The target was 2,4-dihydroxyhept-2-ene-1,7-dioic acid aldolase from Alphaproteobacteria.

Target sequence: MPTATASYQTENGRRYLIQLCKHFAHKIDVEYDAEHGGNGRCSFGPAAAKMSADDTGIRFALSAPDEESLDRGKGVIESHLVRFAFREKLERLDWKSAEPA

Starting nanobody sequence: QVQLVESGGGMVQPGGSLRLSCAASGFTFGDYEMSWVRRAPGKGPEWVSYIDSKAYLQIYADSVKGRFTISRDNAKNTLYLQMNSLKPEDTALYYCAREALYEPGEYDYWGQGTQVTVSS

Here is the predicted structure of the unmutated complex.
């Protein structure tokens, strides 16, 4: 099963996690720490996303049944985070693939 | 000035198909998530489908899933809704709606709508 991870260093990591999860919560099933923004998870089509955040940043772990679904999930996360972090001028995330066991 | 203009509505028999278009102008279309919303006679607005700004994710209301397909062409500033296997309950005024950037679940601009009528 294809997987990828990314991280973004920012003091606003918790806020971005909450923004992302809240943005999708009325359309899809989302579970997240709405009070502190420490963690969350949701699905972007067939891709599954896990998120964690603290005062140093936000981290993403994606898994999907194929590479196309994984790439689409990366796109959803990246485009929304770039929009939310516009004042910090984020342009993209550096996704790292994990080899299957 | 933000402008959204829907077209492609009409009368069809049950089981028929229609393709709606929404021409967008006055804003950077590719930066915005878009939805189709419909209003049946005597009812309030019903969300139909959503597409993210880069077309990575499409989401559908249960009532249309498997029958409708949302798409967009950001080079032509156009949003589409392909409607197949139409039913009388799909009869409604269909609106192209721009999602607000910072207000989840809110629409800041709407078109005038295009009428879809499905009758035997």
């Amino acid at each position: 099963m294809p997987t990828a991870t990314a991280s973004y260093q920012t003091e606003n990591g918790r806020r971005y996690l909450i923004q992302l999860c809240k943005h999708f919560a009325h359309k899809i099933d989302v579970e997240y720490d709405a009070e502190h923004g420490g963690n969350g998870r949701c699905s972007f089509g067939p891709a599954a996303a896990k998120m964690s955040a603290d005062d140093t940043g936000i981290r993403f772990a994606l898994s999907a049944p194929d590479e196309e679904s994984l790439d689409r999930g990366k796109g959803v996360i990246e485009s929304h985070l770039v929009r939310f972090a516009f004042r910090e001028k984020l342009e993209r995330l550096d996704w790292k693939s994990a080899e299957p066991a | 000035q933000v402008q959204l203009v829907e077209s492609g509505g009409g009368m069809v028999q049950p089981g028929g198909s229609l393709r709606l278009s929404c021409a967008a102008s006055g804003f950077t279309f590719g930066d915005y998530e878009m939805s189709w919303v419909r209003r049946a006679p005597g009812k309030g607005p019903e969300w139909v489908s959503y597409i993210d700004s880069k077309a990575y994710l499409q989401i559908y209301a249960d009532s249309v899933k498997g029958r409708f397909t949302i798409s967009r062409d950001n080079a032509k500033n156009t949003l589409y809704l392909q409607m197949n296997s139409l039913k009388p309950e799909d009869t409604a005024l269909y609106y192209c709606a721009r999602e607000a950037l910072y207000e989840p679940g809110e629409y800041d601009y709407w078109g005038q709508g295009t009428q879809v009528t499905v009758s035997s």

All structures and binding outcomes here were computational predictions, and none was measured.

## Mutant 1: positions 33 and 57

E to L at position 33, with L to Y at position 57, underperformed the starting design in silico, so the start remained the reference. In CDR1, the binder's E33 had hydrogen-bonded to target H23 and H80 and formed a salt bridge with R83. In CDR2, L57 had rested against target F24, F44 and V76. The mutant could not be placed reliably, and either lost polar bonding or a crowded hydrophobic patch might have been responsible.

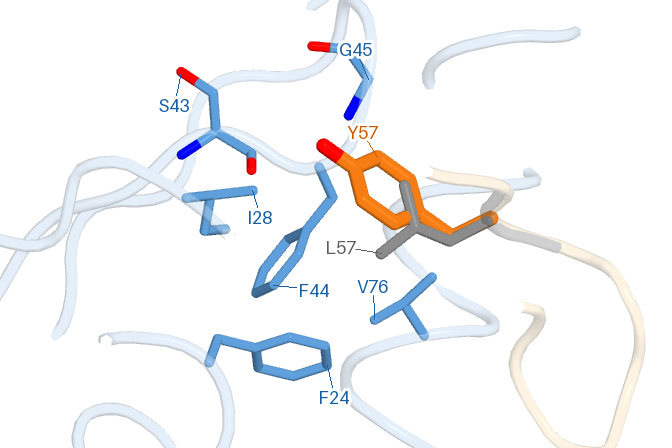
L to Y at position 57, overlaid on the earlier pose, with the old side chain gray, the new one orange and target residues including F24, F44 and V76 blue. Dashes in these pictures mark polar contacts in a single prediction; the text goes by what most predictions agree on, which may be fewer bonds.

## Mutant 2: position 105

G to D at position 105 performed about as well as the reference and was not kept. The CDR3 glycine had only grazed target H26, whereas aspartate packed against it and formed a salt bridge with K27. Binder Y102 also reached target R83. The cost of removing water from the charged groups may have cancelled these gains.

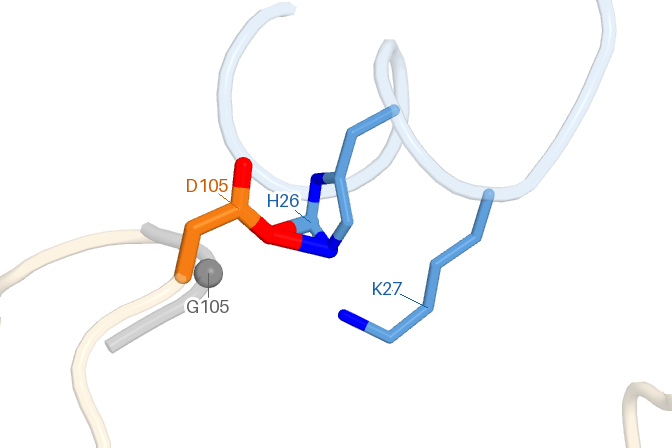
G to D at position 105, beside target H26 and K27.

## Mutant 3: positions 56 and 101

Y to W at position 56 and L to Q at position 101 together outperformed the reference in silico, and both were carried forward. Tryptophan covered target R72, G75 and V76, as tyrosine had. Glutamine kept leucine's contact with target R83, and binder Y102 joined it there. A broader ring and a polar neighbour for arginine were both plausible benefits, but neither mutation was tried alone.

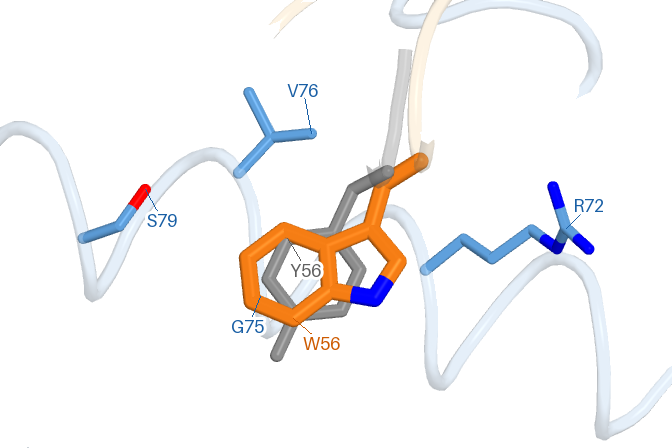
Y to W at position 56, with target R72, G75, V76 and S79.

## Mutant 4: position 59

I to L at position 59 made no clear computed difference, and isoleucine stayed. Both side chains lay against the target's loop residues K27 and I28, suggesting that this CDR2 site tolerated a small change in hydrophobic shape.

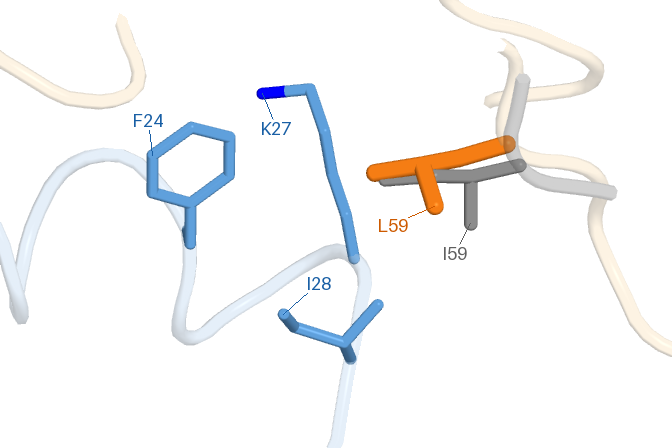
I to L at position 59, near target F24, K27 and I28.

## Mutant 5: position 102

With Y to D at position 102, the design came out roughly level with the reference, which was retained. Tyrosine had leaned on target R83 and F86, while aspartate found no lasting partner. Binder W56 gained a backbone hydrogen bond to target R72. Either that compensated, or the tyrosine's packing had contributed little.

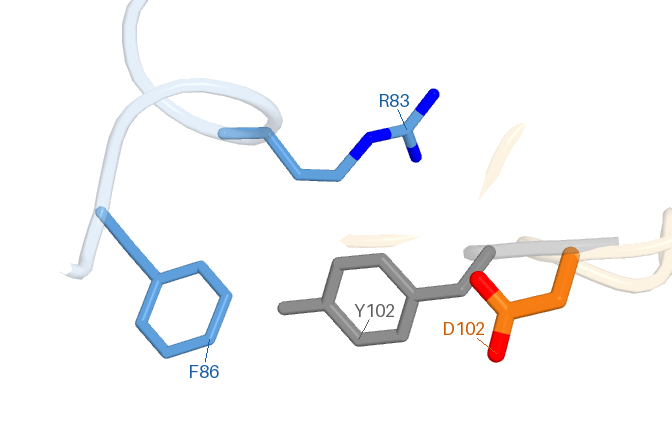
Y to D at position 102, with target R83 and F86.

## Mutant 6: positions 50 and 55

Pairing Y to E at position 50 with A to E at position 55 gave a mutant that underperformed in silico. Binder Y50 had packed against target F24 and K27. Glutamate added a salt bridge to K27 but gave up F24. At position 55, a glancing contact with target R72 became a backbone hydrogen bond. The new polar bonds may not have repaid the lost aromatic packing, although either mutation could have caused the decline.

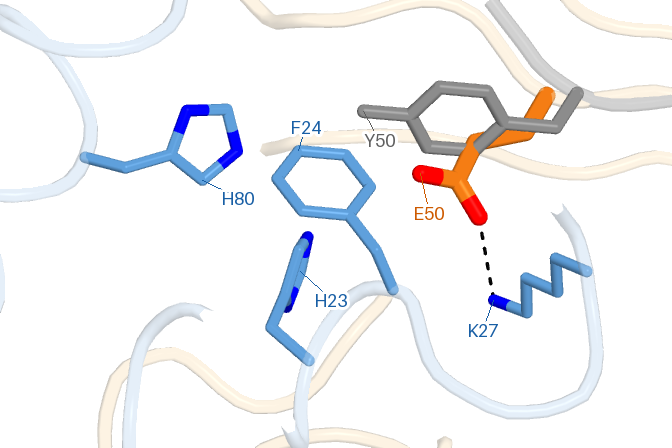
Y to E at position 50, among target H23, F24, K27 and H80.

## Mutant 7: position 33

E to D at position 33 outperformed the reference by a wide margin in silico and replaced it. Aspartate kept the hydrogen bonds to target H23 and H80 and the salt bridge with R83, while shedding glutamate's packing against H80. Binder Y50 gained a hydrogen bond to target H23, and binder P104 reached target F84. The shorter acid probably supplied the same chemistry with less flexibility to lose, and may have let its neighbours settle closer.

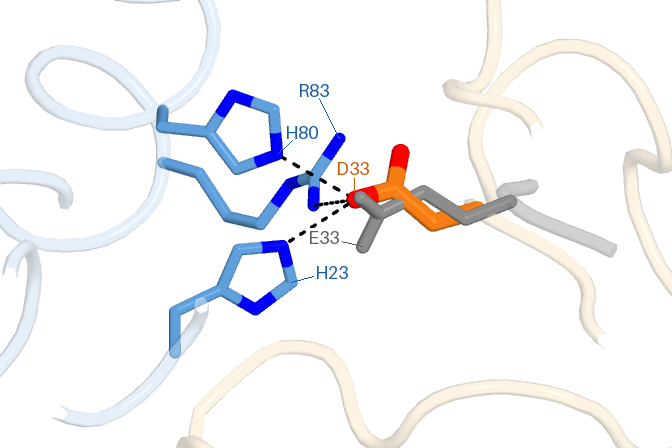
E to D at position 33, with target H23, H80 and R83.

## Mutant 8: position 99

The mutant carrying E to Y at position 99 outperformed its parent in silico and became the reference. This CDR3 position exchanged a salt bridge with target K27 for packing against both H23 and K27. Binder G105 gained a backbone hydrogen bond to target H23, while binder Y50 lost its bond to that histidine. Lysine has a long hydrocarbon stem, and a ring lying against it and the histidine appeared to be worth more than the charge pair.

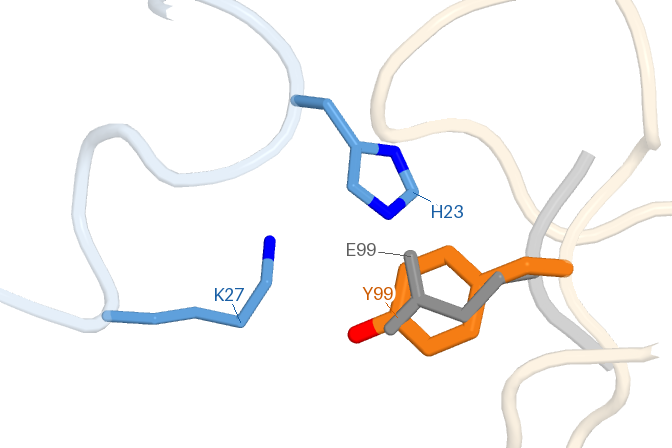
E to Y at position 99, beside target H23 and K27.

## Mutant 9: position 56

W to N at position 56 underperformed severely in silico. Tryptophan had covered target R72, G75 and V76, and with asparagine no dependable binding arrangement emerged. Glycine leaves an open patch on a helix, which a broad ring could probably fill far better than a small amide.

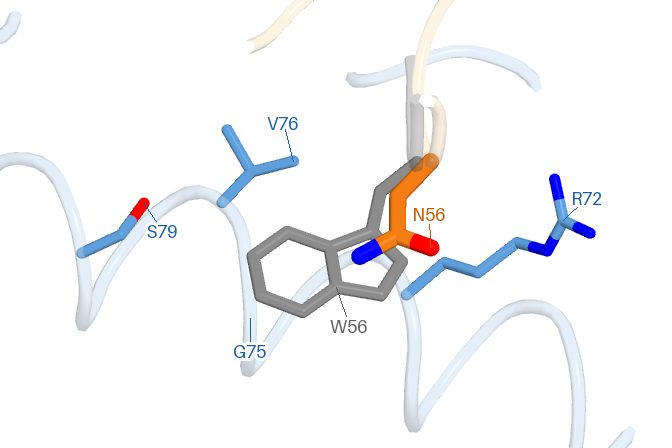
W to N at position 56, overlaid on the earlier pose beside target R72, G75, V76 and S79.

## Mutant 10: position 104

After P to H at position 104, computed performance fell far below the reference. Proline had nestled among target Q19, K22, H23 and F84. Histidine retained only K22 and H23, although binder Y50 gained a hydrogen bond to target H80. Proline's compact ring probably fitted this spot better, and its rigidity may have helped to shape CDR3.

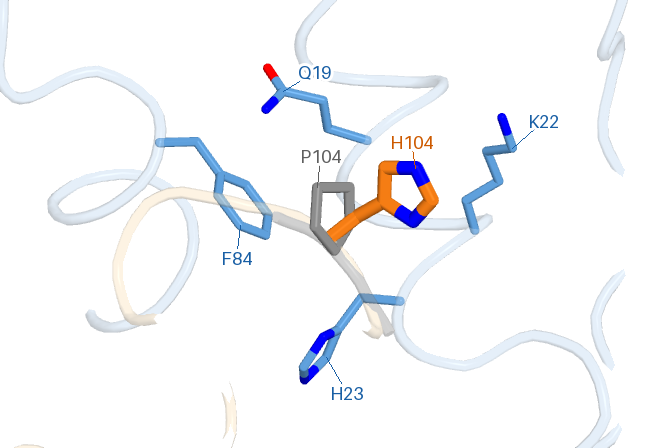
P to H at position 104, among target Q19, K22, H23 and F84.

## Mutant 11: position 53

S to N at position 53 underperformed the reference in silico. Both serine and asparagine hydrogen-bonded to target R83 from CDR2, so the contacts did not explain the loss.

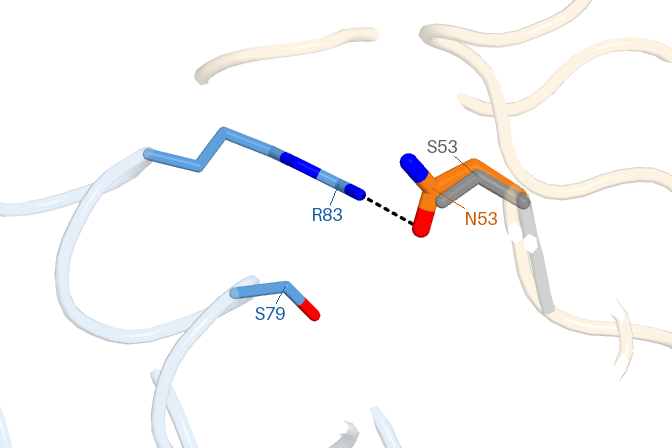
S to N at position 53, near target S79 and R83.

## Mutant 12: positions 53 and 101

S to W at position 53, combined with Q to Y at position 101, greatly underperformed in silico. Both original residues had hydrogen-bonded to target R83, and both replacements merely packed against it. Tryptophan also touched and hydrogen-bonded to target S79. Binder D31 gained a backbone hydrogen bond to R83, while binder Y102 lost contact with it. The arginine seemed to prefer smaller polar partners at these positions, though the two effects were not separated.

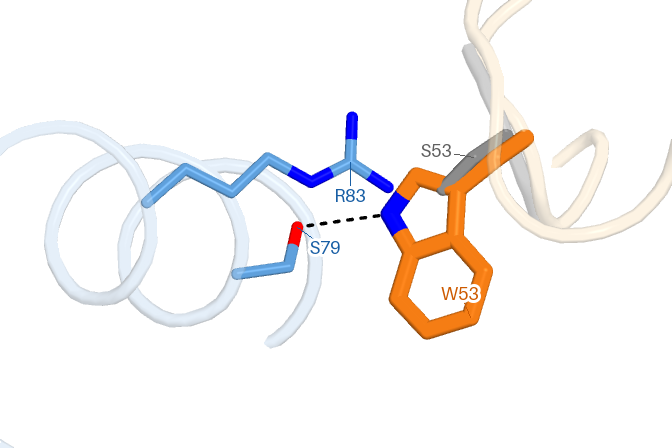
S to W at position 53, with target S79 and R83.

## Mutant 13: positions 99 and 102

A mutant with Y to N at position 99 and Y to R at position 102 underperformed in silico. Where binder Y99 had packed against target H23 and K27, asparagine only brushed K27. Binder G105 lost its backbone bond to H23, while binder Y50 gained hydrogen bonds to target H23 and H80. Arginine at 102 kept the contact with target F86 but not R83. Since position 102 had already tolerated aspartate, the missing ring at 99 was the likelier cause.

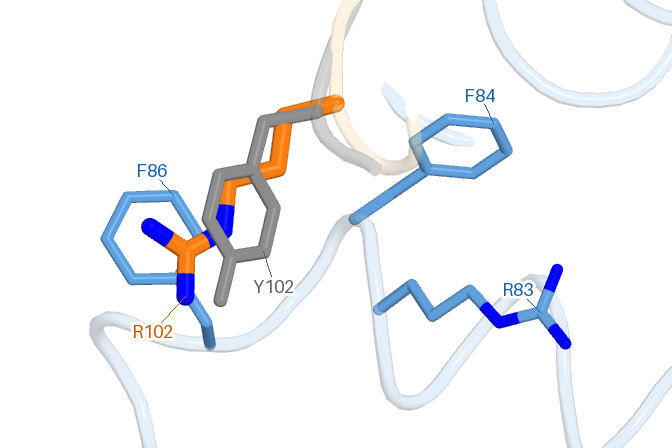
Y to R at position 102, near target R83, F84 and F86.

## Mutant 14: position 56

W to H at position 56 left the design far behind the reference in silico. Tryptophan's packing against target R72, G75 and V76 disappeared, and histidine made no consistent contact with the target. An aromatic ring alone was apparently insufficient when it was this small and polar.

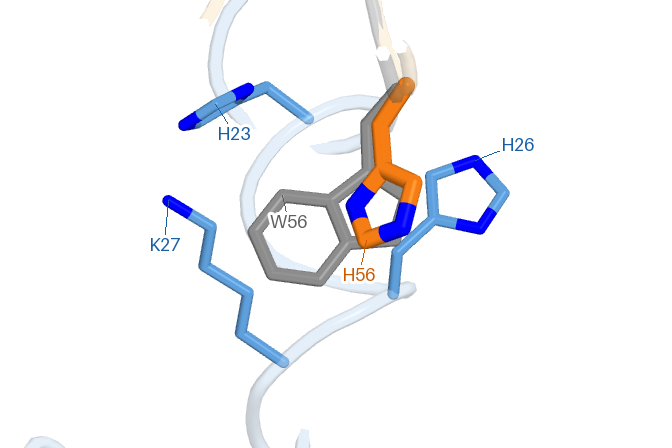
W to H at position 56, with the old binder overlaid on the new pose and target H23, H26 and K27 drawn.

## Mutant 15: positions 31 and 33

Together, D to N at position 31 and D to F at position 33 underperformed heavily in silico. Phenylalanine packed against target H23, S79, H80, R83 and F84, but aspartate's hydrogen bonds and salt bridge were gone. Position 31 went from scarcely meeting target R83 to forming a backbone hydrogen bond with it. Binder Y32 and Y50 gained contacts with target R83 and H23, respectively, while binder Y102 lost target R83 and binder P104 lost target K22. Broad packing probably could not replace the acid at 33, though position 31 may have contributed.

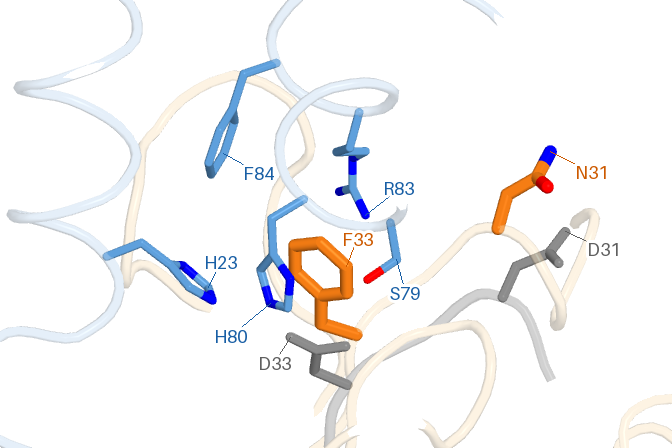
D to F at position 33 and D to N at position 31, with target H23, S79, H80, R83 and F84.

## Mutant 16: positions 50 and 59

Y to S at position 50 plus I to Q at position 59 produced a large computed decline. Serine lost tyrosine's packing against target F24 and K27 and only skimmed H26. Glutamine traded isoleucine's contacts with target K27 and I28 for a hydrogen bond to the F24 backbone. Elsewhere, binder W47 met target H26, and binder E106 formed a salt bridge with target K22. As in mutant 6, new polar bonds seemed a poor exchange for packing, but neither mutation could be singled out.

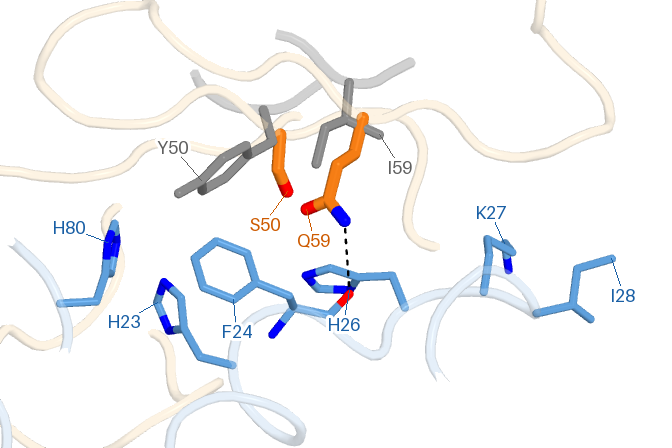
I to Q at position 59 and Y to S at position 50, near target F24, H26, K27 and I28.

## Mutant 17: position 33

D to N at position 33 underperformed the reference by a large margin in silico. Aspartate had bonded to target H23, H80 and R83, whereas the asparagine mutant could not be positioned with confidence. Because asparagine is nearly the same size but neutral, this was the clearest sign that the site depended on a carboxylate.

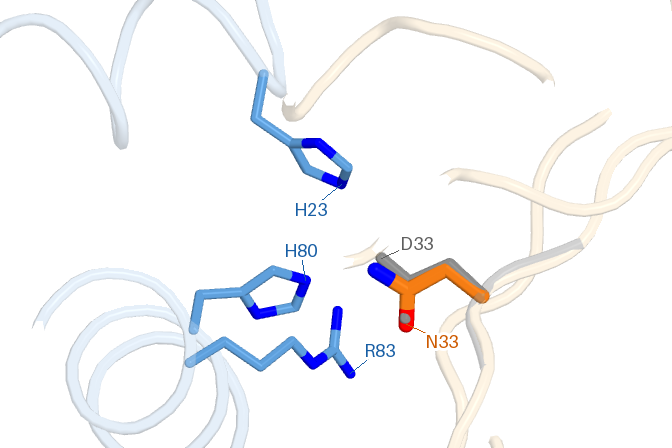
D to N at position 33, overlaid on the earlier pose with target H23, H80 and R83.

## Mutant 18: position 99

On its own, Y to N at position 99 underperformed sharply in silico. The ring's packing against target H23 and K27 gave way to no stable contact. Binder G105 again lost its backbone bond to H23, and binder Y50 again bonded to target H23 and H80. This supported a major role for the tyrosine. The milder decline of mutant 13 hinted that arginine at 102 had offset some of the loss, though the contacts did not show how.

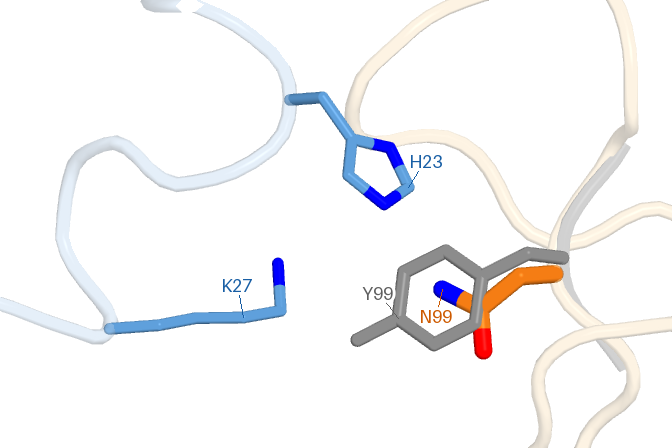
Y to N at position 99, beside target H23 and K27.

## Mutant 19: positions 33 and 101

D to F at position 33 with Q to R at position 101 fell far short of the reference in silico. Phenylalanine replaced aspartate's polar bonds to target H23, H80 and R83 with packing alone. Arginine at 101 touched target R83 and F86, but lost glutamine's hydrogen bond and put a positive charge beside R83. Binder Y102 lost its R83 contact, while binder Y50 gained contacts with target H23 and H80. The missing acid and the charge repulsion could both have contributed.

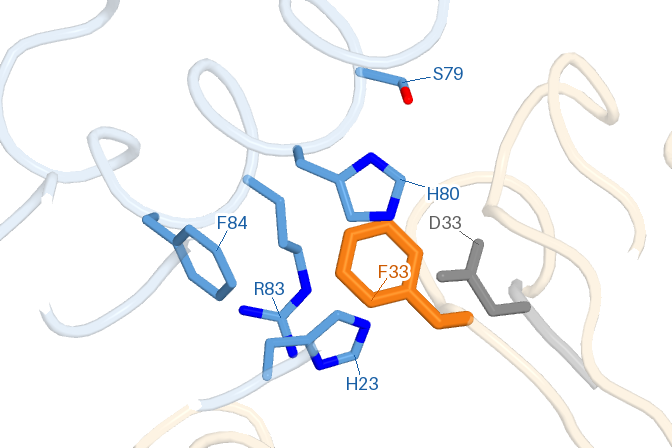
D to F at position 33, among target H23, S79, H80, R83 and F84.

## The final design and what the predictions favored

The best design was mutant 8, which far outperformed the start in silico. It carried E to D at position 33, Y to W at position 56, E to Y at position 99 and L to Q at position 101.

Final sequence: QVQLVESGGGMVQPGGSLRLSCAASGFTFGDYDMSWVRRAPGKGPEWVSYIDSKAWLQIYADSVKGRFTISRDNAKNTLYLQMNSLKPEDTALYYCARYAQYEPGEYDYWGQGTQVTVSS

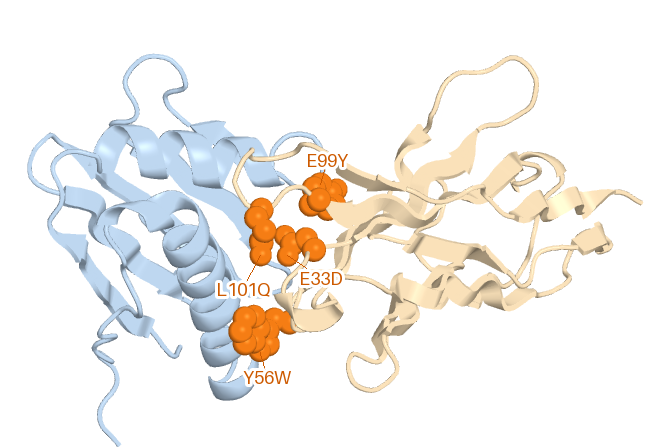
The whole final complex, with the target pale blue, the binder pale orange and side chains that differ from the start shown as orange spheres.

The predictions favored a short acid at binder position 33, facing target H23, H80 and R83. Aspartate did much better than glutamate, and every mutant with a neutral residue there underperformed. Binder S53 and Q101 supplied further hydrogen bonds to target R83, although glutamine's own benefit was never isolated.

Around this polar centre, the predictions favored close packing. That meant a large aromatic at 56 over target R72, G75 and V76, tyrosine at 99 against target H23 and K27, and proline at 104 among target Q19, K22, H23 and F84. Binder Y50 and L57 covered the patch around target F24, though the evidence for them came only from paired mutations. Leucine at 59 and aspartate at 102 or 105 were tolerated without gain.

For predicted binding, the changes to avoid were removing the charge at 33, putting small polar residues at 56 or 99, and exchanging proline for histidine at 104. Less certainly, the predictions also disfavored adding bulk or positive charge at 53 and 101, and giving up packing around target F24 and K27 for extra polar bonds.